Designing a nanobody against mRNA interferase

Target, a bacterial mRNA interferase: MNKPNRNPGQSPSPKRGEIYWVNLDPTVGSEIRKTRPCVVVSLTVINERRRTIVVVPLSSAGTPRPPLVIAIPSAGPGRTARIDQIRSVDKARLAKPHGMLDHADLNTVEHALRTVLGL

Starting nanobody, numbered sequentially rather than by an antibody scheme: QVQLVESGGGMVQPGGSLRLSCAASGFTLRDDASHWVRRAPGKGPEWVSTIGGFSGSTYYADSVKGRFTISRDNAKNTLYLQMNSLKPEDTALYYCAKDVWSDEATTEPQAYWGQGTQVTVSS

Co-folded model of the target and the binder:
Amino acid sequence: MNKPNRNPGQSPSPKRGEIYWVNLDPTVGSEIRKTRPCVVVSLTVINERRRTIVVVPLSSAGTPRPPLVIAIPSAGPGRTARIDQIRSVDKARLAKPHGMLDHADLNTVEHALRTVLGL
Amino acid sequence: QVQLVESGGGMVQPGGSLRLSCAASGFTLRDDASHWVRRAPGKGPEWVSTIGGFSGSTYYADSVKGRFTISRDNAKNTLYLQMNSLKPEDTALYYCAKDVWSDEATTEPQAYWGQGTQVTVSS
């Protein structure tokens, strides 16, 4: 599957907590690059009304270092969320779905976001 | 050795049903998402359906919603696609795929792929 900006049969907007493969390129510097799984953190009702959504990239491995790198075991063993790499993306950047975080992991991501953003 | 082997394809009349299977060896399907992808003649790959690894959540392309059902038998390490109400536009080579991700991956998603099983829907 290598159509980074095309999934024409995918009409429903992504829901908060769902994980999709997202093409993050192009980027600069230390921004996380590549096509990789990201969790949708913007509210489902907002996602339904806008072309952009807000995502947090995930990593296949890594030592948790809260609040910047947090464990999300419901995404798979050793998986982490890169909180400081939160970004807005156009829905065209989304490729295939990958799964969904459970409530506990999503709550952990929410808490880490509040901390990182000073909220 | 990682291997995905699809089976269950064939010829069927419009309105008919088929069940595709994808037997996995060398890894555990539950660890990550698995997908069905199809290639119609003269077209590029089209994502059909996904089942999440640990989550078990299911996702479908609009073109197949309500007609196709993805499932997984973890004990048999086998992925399934139940295809009902088949249409001529469903004619394609159907592949199963299993996600692989690494922080060192290329700019595109990586997956293990099977060889495909042909589905032909015609009168």

All structures and outcomes here come from computation, not from measurement.

1. Problem: Is the D99I mutant, changed in CDR3, predicted to outperform the starting design at binding? Solution: No, it is predicted to underperform by a wide margin. Binder Asp99 forms a salt bridge with target Lys96 and hydrogen-bonds to target Trp21 and His98. Isoleucine can make none of these bonds, which may be why the mutant cannot be placed reliably on the target. The starting sequence remains the working design.

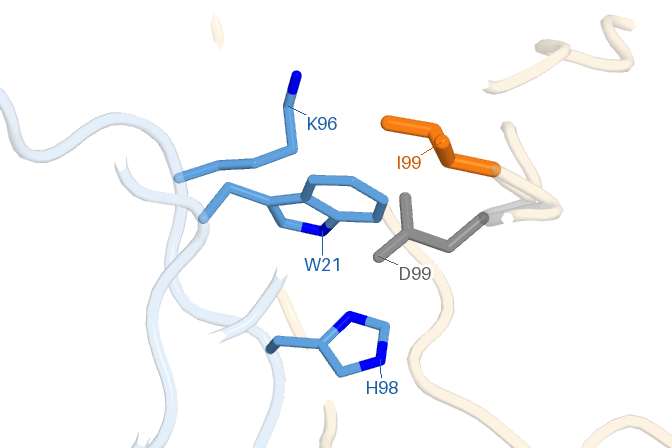
D99I beside target Trp21, Lys96 and His98, with the old side chain gray, the new one orange and target residues blue. Each close-up shows one of several predicted models, with close polar atoms joined by dashes; a bond that most other predictions lack is treated as absent in the text.

2. Problem: Is the interaction likely to be reinforced by T106P and T107S in CDR3? Solution: No, it is predicted to stay about as it is. Binder position 106 only grazes target Lys34 and Thr35, whether as threonine or proline. Binder Ser107 lacks the backbone hydrogen bond that Thr107 makes to target Thr35, suggesting that this bond is dispensable. Neither replacement is kept.

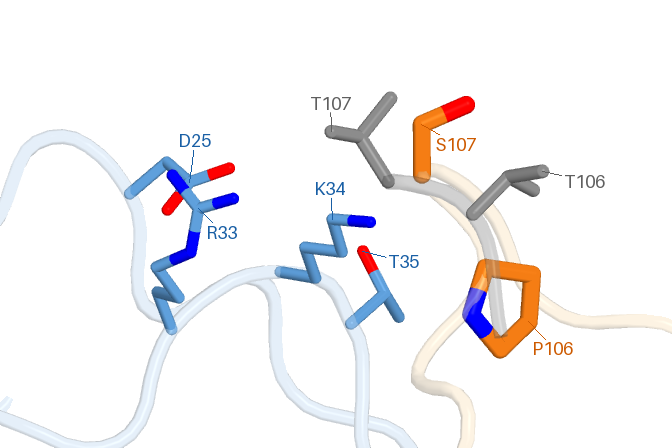
T106P and T107S near target Arg33, Lys34 and Thr35.

3. Problem: Do D99Y and T107Q, both in CDR3, reduce the binder's affinity? Solution: No, predicted affinity increases. Binder Tyr99 gives up the aspartate's polar bonds but lies against target Trp21 and Lys96, while binder Gln107 only brushes target Lys34. Among other adjustments, binder Ser57 gains contact with target Met100, and binder His35 loses its hydrogen bond to target Lys96. A flat ring may suit the tryptophan and the lysine's hydrocarbon stem better than branched isoleucine does, though neither replacement can be credited alone. Both enter the working design.

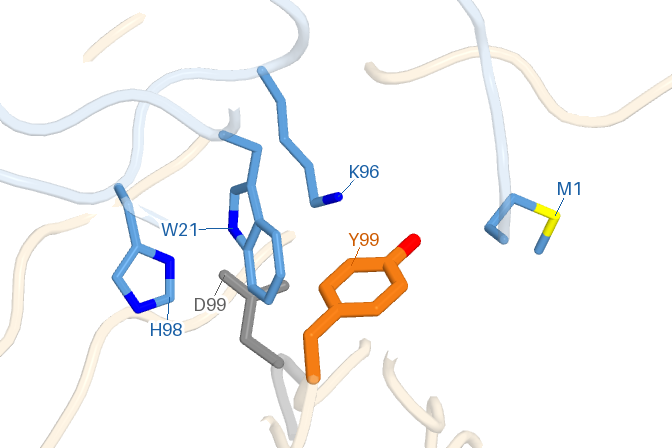
D99Y with target Trp21, Lys96 and His98.

4. Problem: Does the A105L mutant, changed in CDR3, outperform the working design at binding? Solution: No, the two are predicted to perform alike. Binder Ala105 hardly reaches target Lys34, whereas leucine rests against target Ile32. Elsewhere, hydrogen bonds are traded: binder Trp101 gains one to target His98, for example, and binder Asp62 loses one to target Ser11. The new hydrophobic contact brings no evident net benefit, and alanine stays.

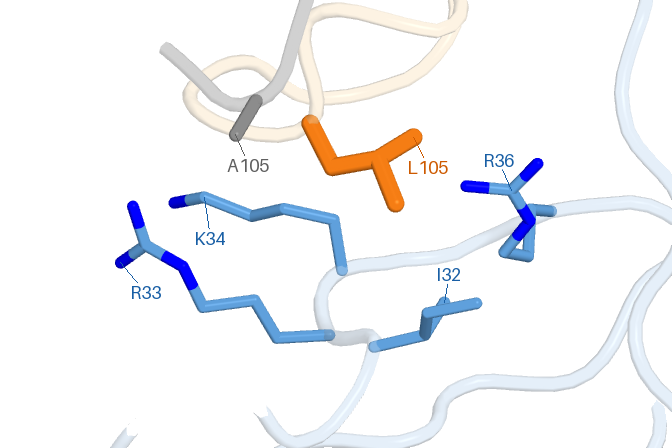
A105L near target Ile32, Arg33, Lys34 and Arg36.

5. Problem: Is the interaction likely to be reinforced by T50M in CDR2? Solution: No, it is predicted to be severely undermined. Binder Thr50 sits against target Pro97, and with methionine no dependable binding arrangement emerges. The space beside the proline ring is probably too shallow for a long side chain. The replacement is dropped.

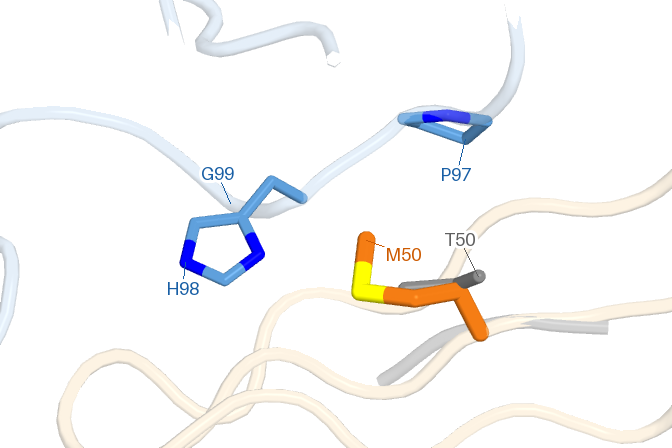
T50M facing target Pro97, His98 and Gly99.

6. Problem: Does F54W in CDR2 reduce the binder's affinity? Solution: Yes, predicted affinity falls sharply. Both rings lean on target Ser74, but with tryptophan the binder shifts on the target. Hydrogen bonds are lost from binder Asp62 to target Ser11 and from the backbone of binder Asp103 to target Ser60. The larger ring may fit only by displacing the rest of the interface. The working design keeps Phe54.

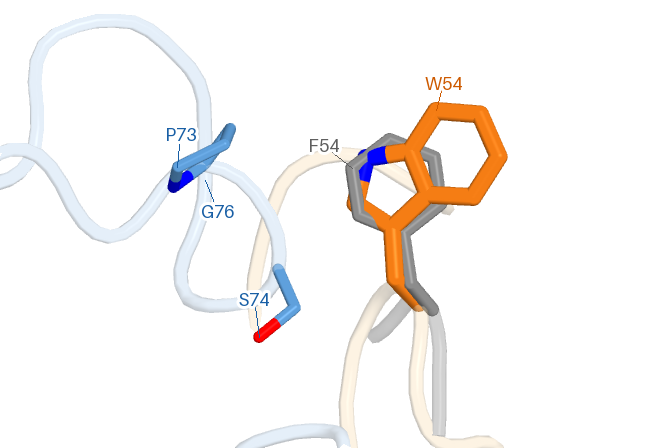
F54W beside target Pro73, Ser74 and Gly76.

7. Problem: Does the CDR2 mutant carrying F54I and Y59I outperform the working design? Solution: No, its predicted binding is far poorer, with no trustworthy placement on the target. In the working design, binder Phe54 touches target Ser74, while binder Tyr59 covers target Glu18, Pro97 and Gly99 and hydrogen-bonds to Glu18 and the Gly99 backbone. Isoleucine offers neither a ring nor a hydroxyl, so losing the tyrosine is a plausible cause, but the two effects cannot be separated. Both replacements are discarded.

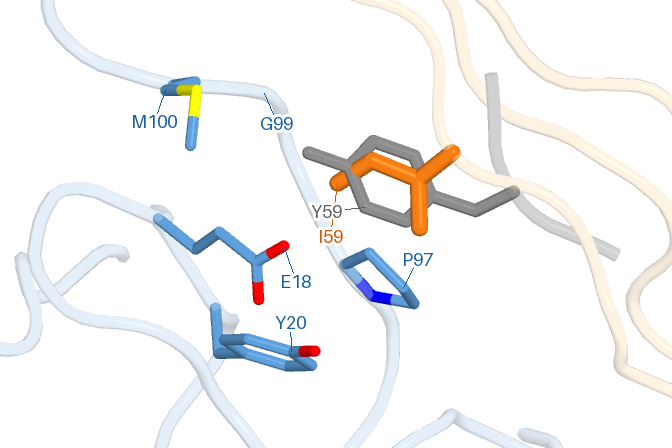
Y59I with target Glu18, Pro97 and Gly99.

8. Problem: Is S57I in CDR2 likely to reinforce the interaction? Solution: No, the modelled interaction weakens. Serine and isoleucine both meet target Met100, so the more hydrophobic side chain finds no new partner. The hydrogen bond from binder Asp62 to target Ser11 disappears, but it also does so in the A105L mutant without a net penalty. The contacts therefore leave this decline unexplained. Serine is retained.

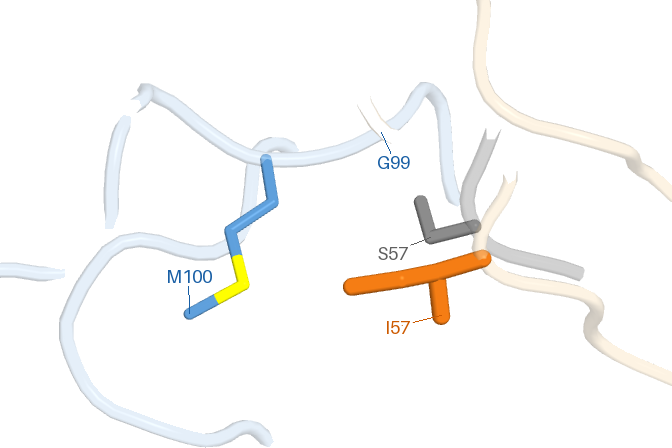
S57I next to target Gly99 and Met100.

9. Problem: Does H35V in CDR1 reduce the binder's affinity? Solution: Yes, computed affinity decreases. Binder His35 rests on target Lys96, whereas valine holds no lasting contact with the target. Other contacts rearrange: binder Trp101 leaves target Trp21 and engages target His98, and binder Ser57 parts from target Met100. Valine seems too short to fill the histidine's place, and it is not carried forward.

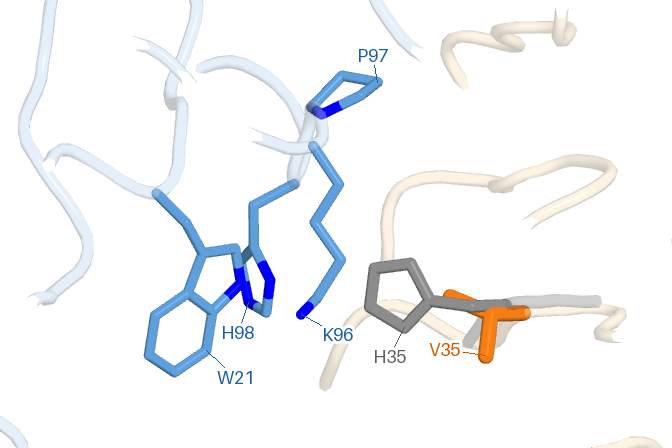
H35V near target Trp21, Lys96, Pro97 and His98.

10. Problem: Does the A105G mutant, changed in CDR3, outperform the working design at binding? Solution: Yes, it is predicted to outperform it. Alanine skims target Lys34, and glycine only skims target Arg33, Lys34 and Arg36. Hydrogen bonds to target Ser11 and Ser60 are even lost, so the contacts do not account for the gain. Glycine's backbone freedom may let the loop settle with less strain than alanine or leucine allows. Gly105 joins the working design.

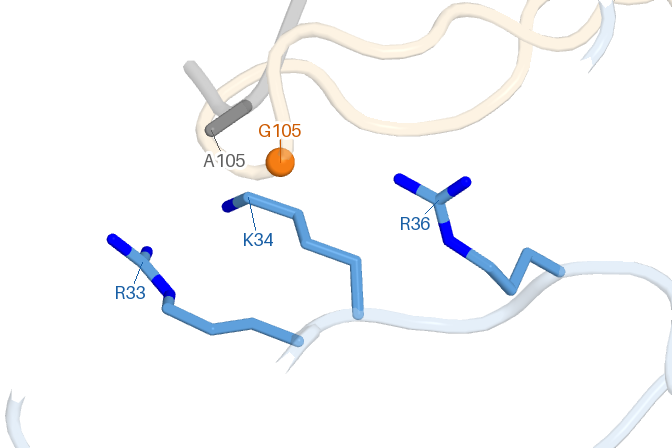
A105G alongside target Arg33, Lys34 and Arg36.

11. Problem: Is the interaction likely to be reinforced by W101S in CDR3? Solution: No, it is expected to be greatly undermined. Binder Trp101 spreads across target Pro37, Leu58, Ser59, Ser60 and Arg79. Serine is far too small to cover that surface, and the mutant has no convincing docked position. The broad indole ring appears to be an anchor, and the working design keeps it.

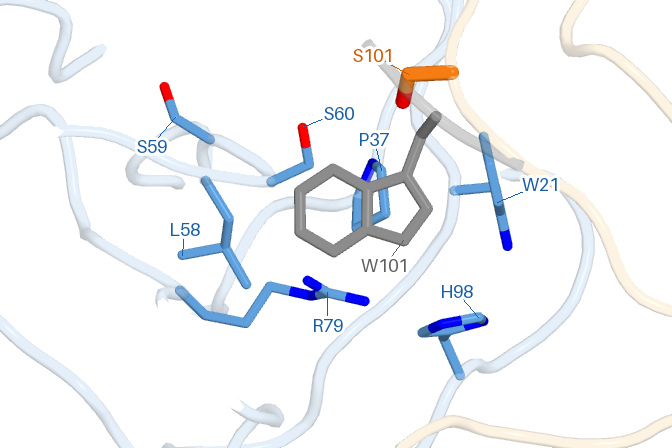
W101S, with the mutant laid onto the earlier design's pose, among target Pro37, Leu58, Ser59, Ser60 and Arg79.

12. Problem: Do Y99W and D103M in CDR3 reduce the binder's affinity? Solution: Yes, predicted affinity drops steeply. Binder Trp99 keeps the tyrosine's contacts with target Trp21 and Lys96. Binder Asp103 hydrogen-bonds to target Ser60 and the backbone of Ser60 and Ala61; Met103 instead lies against target Ala61 and Gly62, with a backbone hydrogen bond to target Arg36. Losing the carboxylate at this polar loop is a reasonable explanation, although extra bulk at binder position 99 could also matter. Neither replacement is adopted.

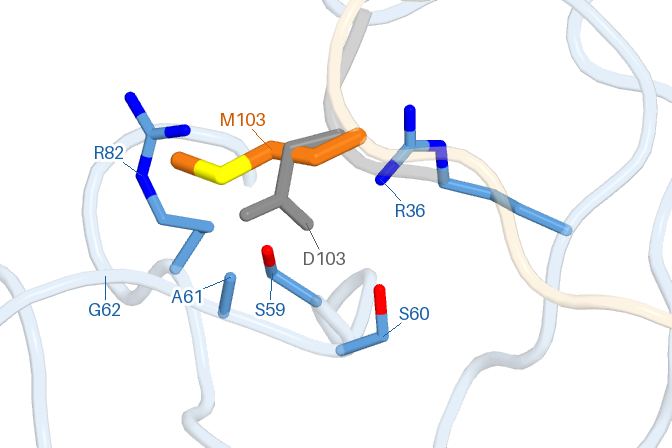
D103M with target Arg36, Ser59, Ser60, Ala61 and Gly62.

13. Problem: Does the CDR3 mutant carrying Y99D and S102Y outperform the working design? Solution: No, it is predicted to bind far less well, and its position on the target is uncertain. The first replacement removes the ring that meets target Trp21 and Lys96. The second adds bulk where the backbone of binder Ser102 hydrogen-bonds to target Arg36. Since the starting design docks with Asp99, crowding by Tyr102 may contribute, but it is not tested alone. The working design is unchanged.

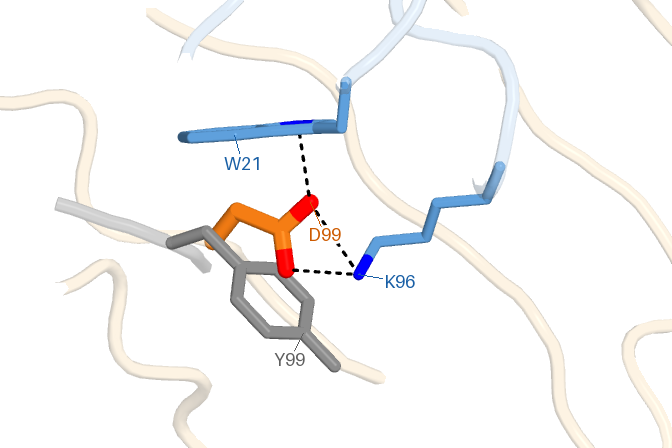
Y99D beside target Trp21 and Lys96.

14. Problem: Is T50V in CDR2 likely to reinforce the interaction? Solution: Yes, the modelled interaction is reinforced. Binder Val50 keeps the threonine's contact with target Pro97 and adds target His98, while binder Asp103 gains a hydrogen bond to target Ser59. Valine has nearly the shape of threonine, with a methyl in place of the hydroxyl. It probably matches the nonpolar proline ring better without needing the room that methionine does. Val50 enters the working design.

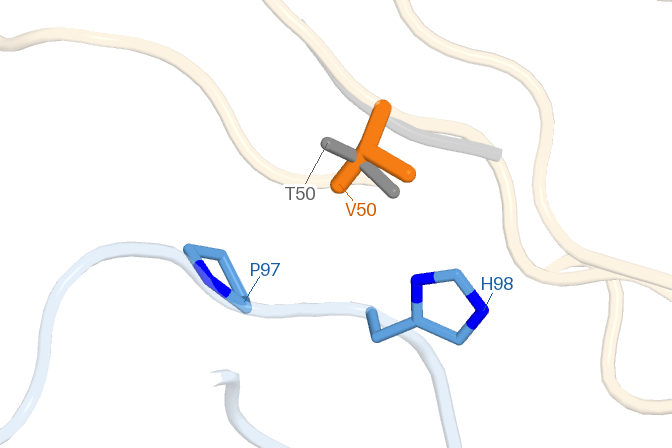
T50V facing target Pro97 and His98.

15. Problem: Do G105W and P109N in CDR3 reduce the binder's affinity? Solution: Yes, affinity is predicted to decrease. Binder Trp105 finds no stable partner where glycine lightly touches target Arg33, Lys34 and Thr35. Binder Pro109 nestles against target Trp21 and Thr35, which asparagine scarcely reaches. The cost may lie in lost proline packing or in a change of loop shape from either replacement. Both are set aside.

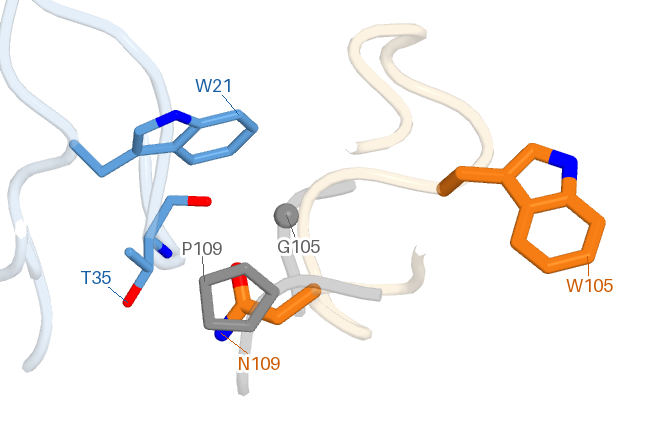
G105W and P109N near target Trp21 and Thr35, with the old binder laid onto the new pose.

16. Problem: Does the V50Y mutant, changed in CDR2, outperform the working design at binding? Solution: No, it is predicted to underperform heavily. Binder Val50 fits against target Pro97 and His98, whereas tyrosine yields no reliable model of the complex. Together with the methionine result, this points to a site with room for only a compact side chain. Valine stays.

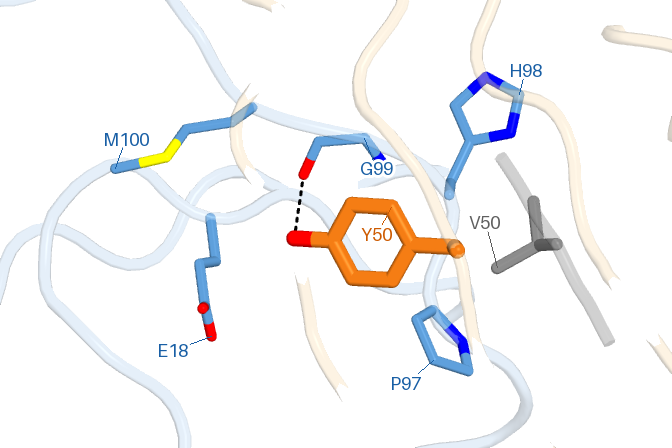
V50Y among target Glu18, Pro97, His98, Gly99 and Met100.

The best design overall carries T50V, D99Y, A105G and T107Q. It is predicted to bind far better than the starting design, with moderate confidence in the modelled interface.

Final sequence: QVQLVESGGGMVQPGGSLRLSCAASGFTLRDDASHWVRRAPGKGPEWVSVIGGFSGSTYYADSVKGRFTISRDNAKNTLYLQMNSLKPEDTALYYCAKYVWSDEGTQEPQAYWGQGTQVTVSS

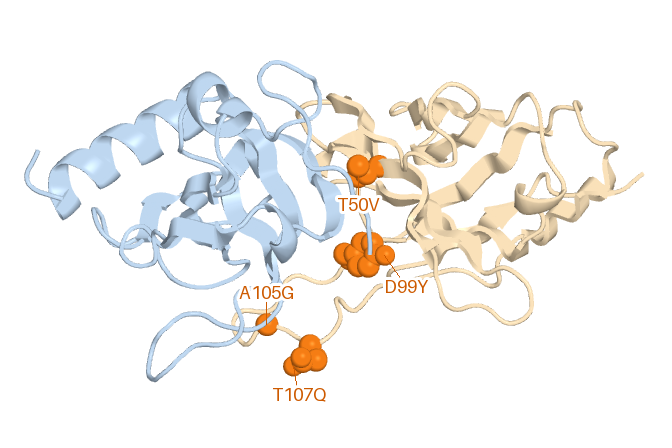
The whole final complex, with the target pale blue, the binder pale orange and side chains that differ from the start as orange spheres.

The predictions favor a binder that fits closely around target Lys96, Pro97 and His98. On the binder, that means a compact nonpolar valine at 50, histidine at 35, and Tyr59 covering target Pro97 while hydrogen-bonding to target Glu18. Nearby, binder Phe54 is preferred to tryptophan and Ser57 to isoleucine.

In CDR3, they favor the broad ring of Trp101 over target Pro37, Leu58 and Arg79, and flexible glycine at 105. With support only from paired replacements, they also favor binder Tyr99 against target Trp21 and Lys96, binder Asp103 bonding to target Arg36, Ser59 and Ser60, and binder Pro109 against target Trp21 and Thr35.

The changes to avoid in the binder are long or bulky side chains at 50, isoleucine at 99, and loss of the rings at 35 and 101 or at 54 and 59 together. Added hydrophobic bulk is not enough to improve predicted binding to this target, which seems to depend on side chains that match the space available.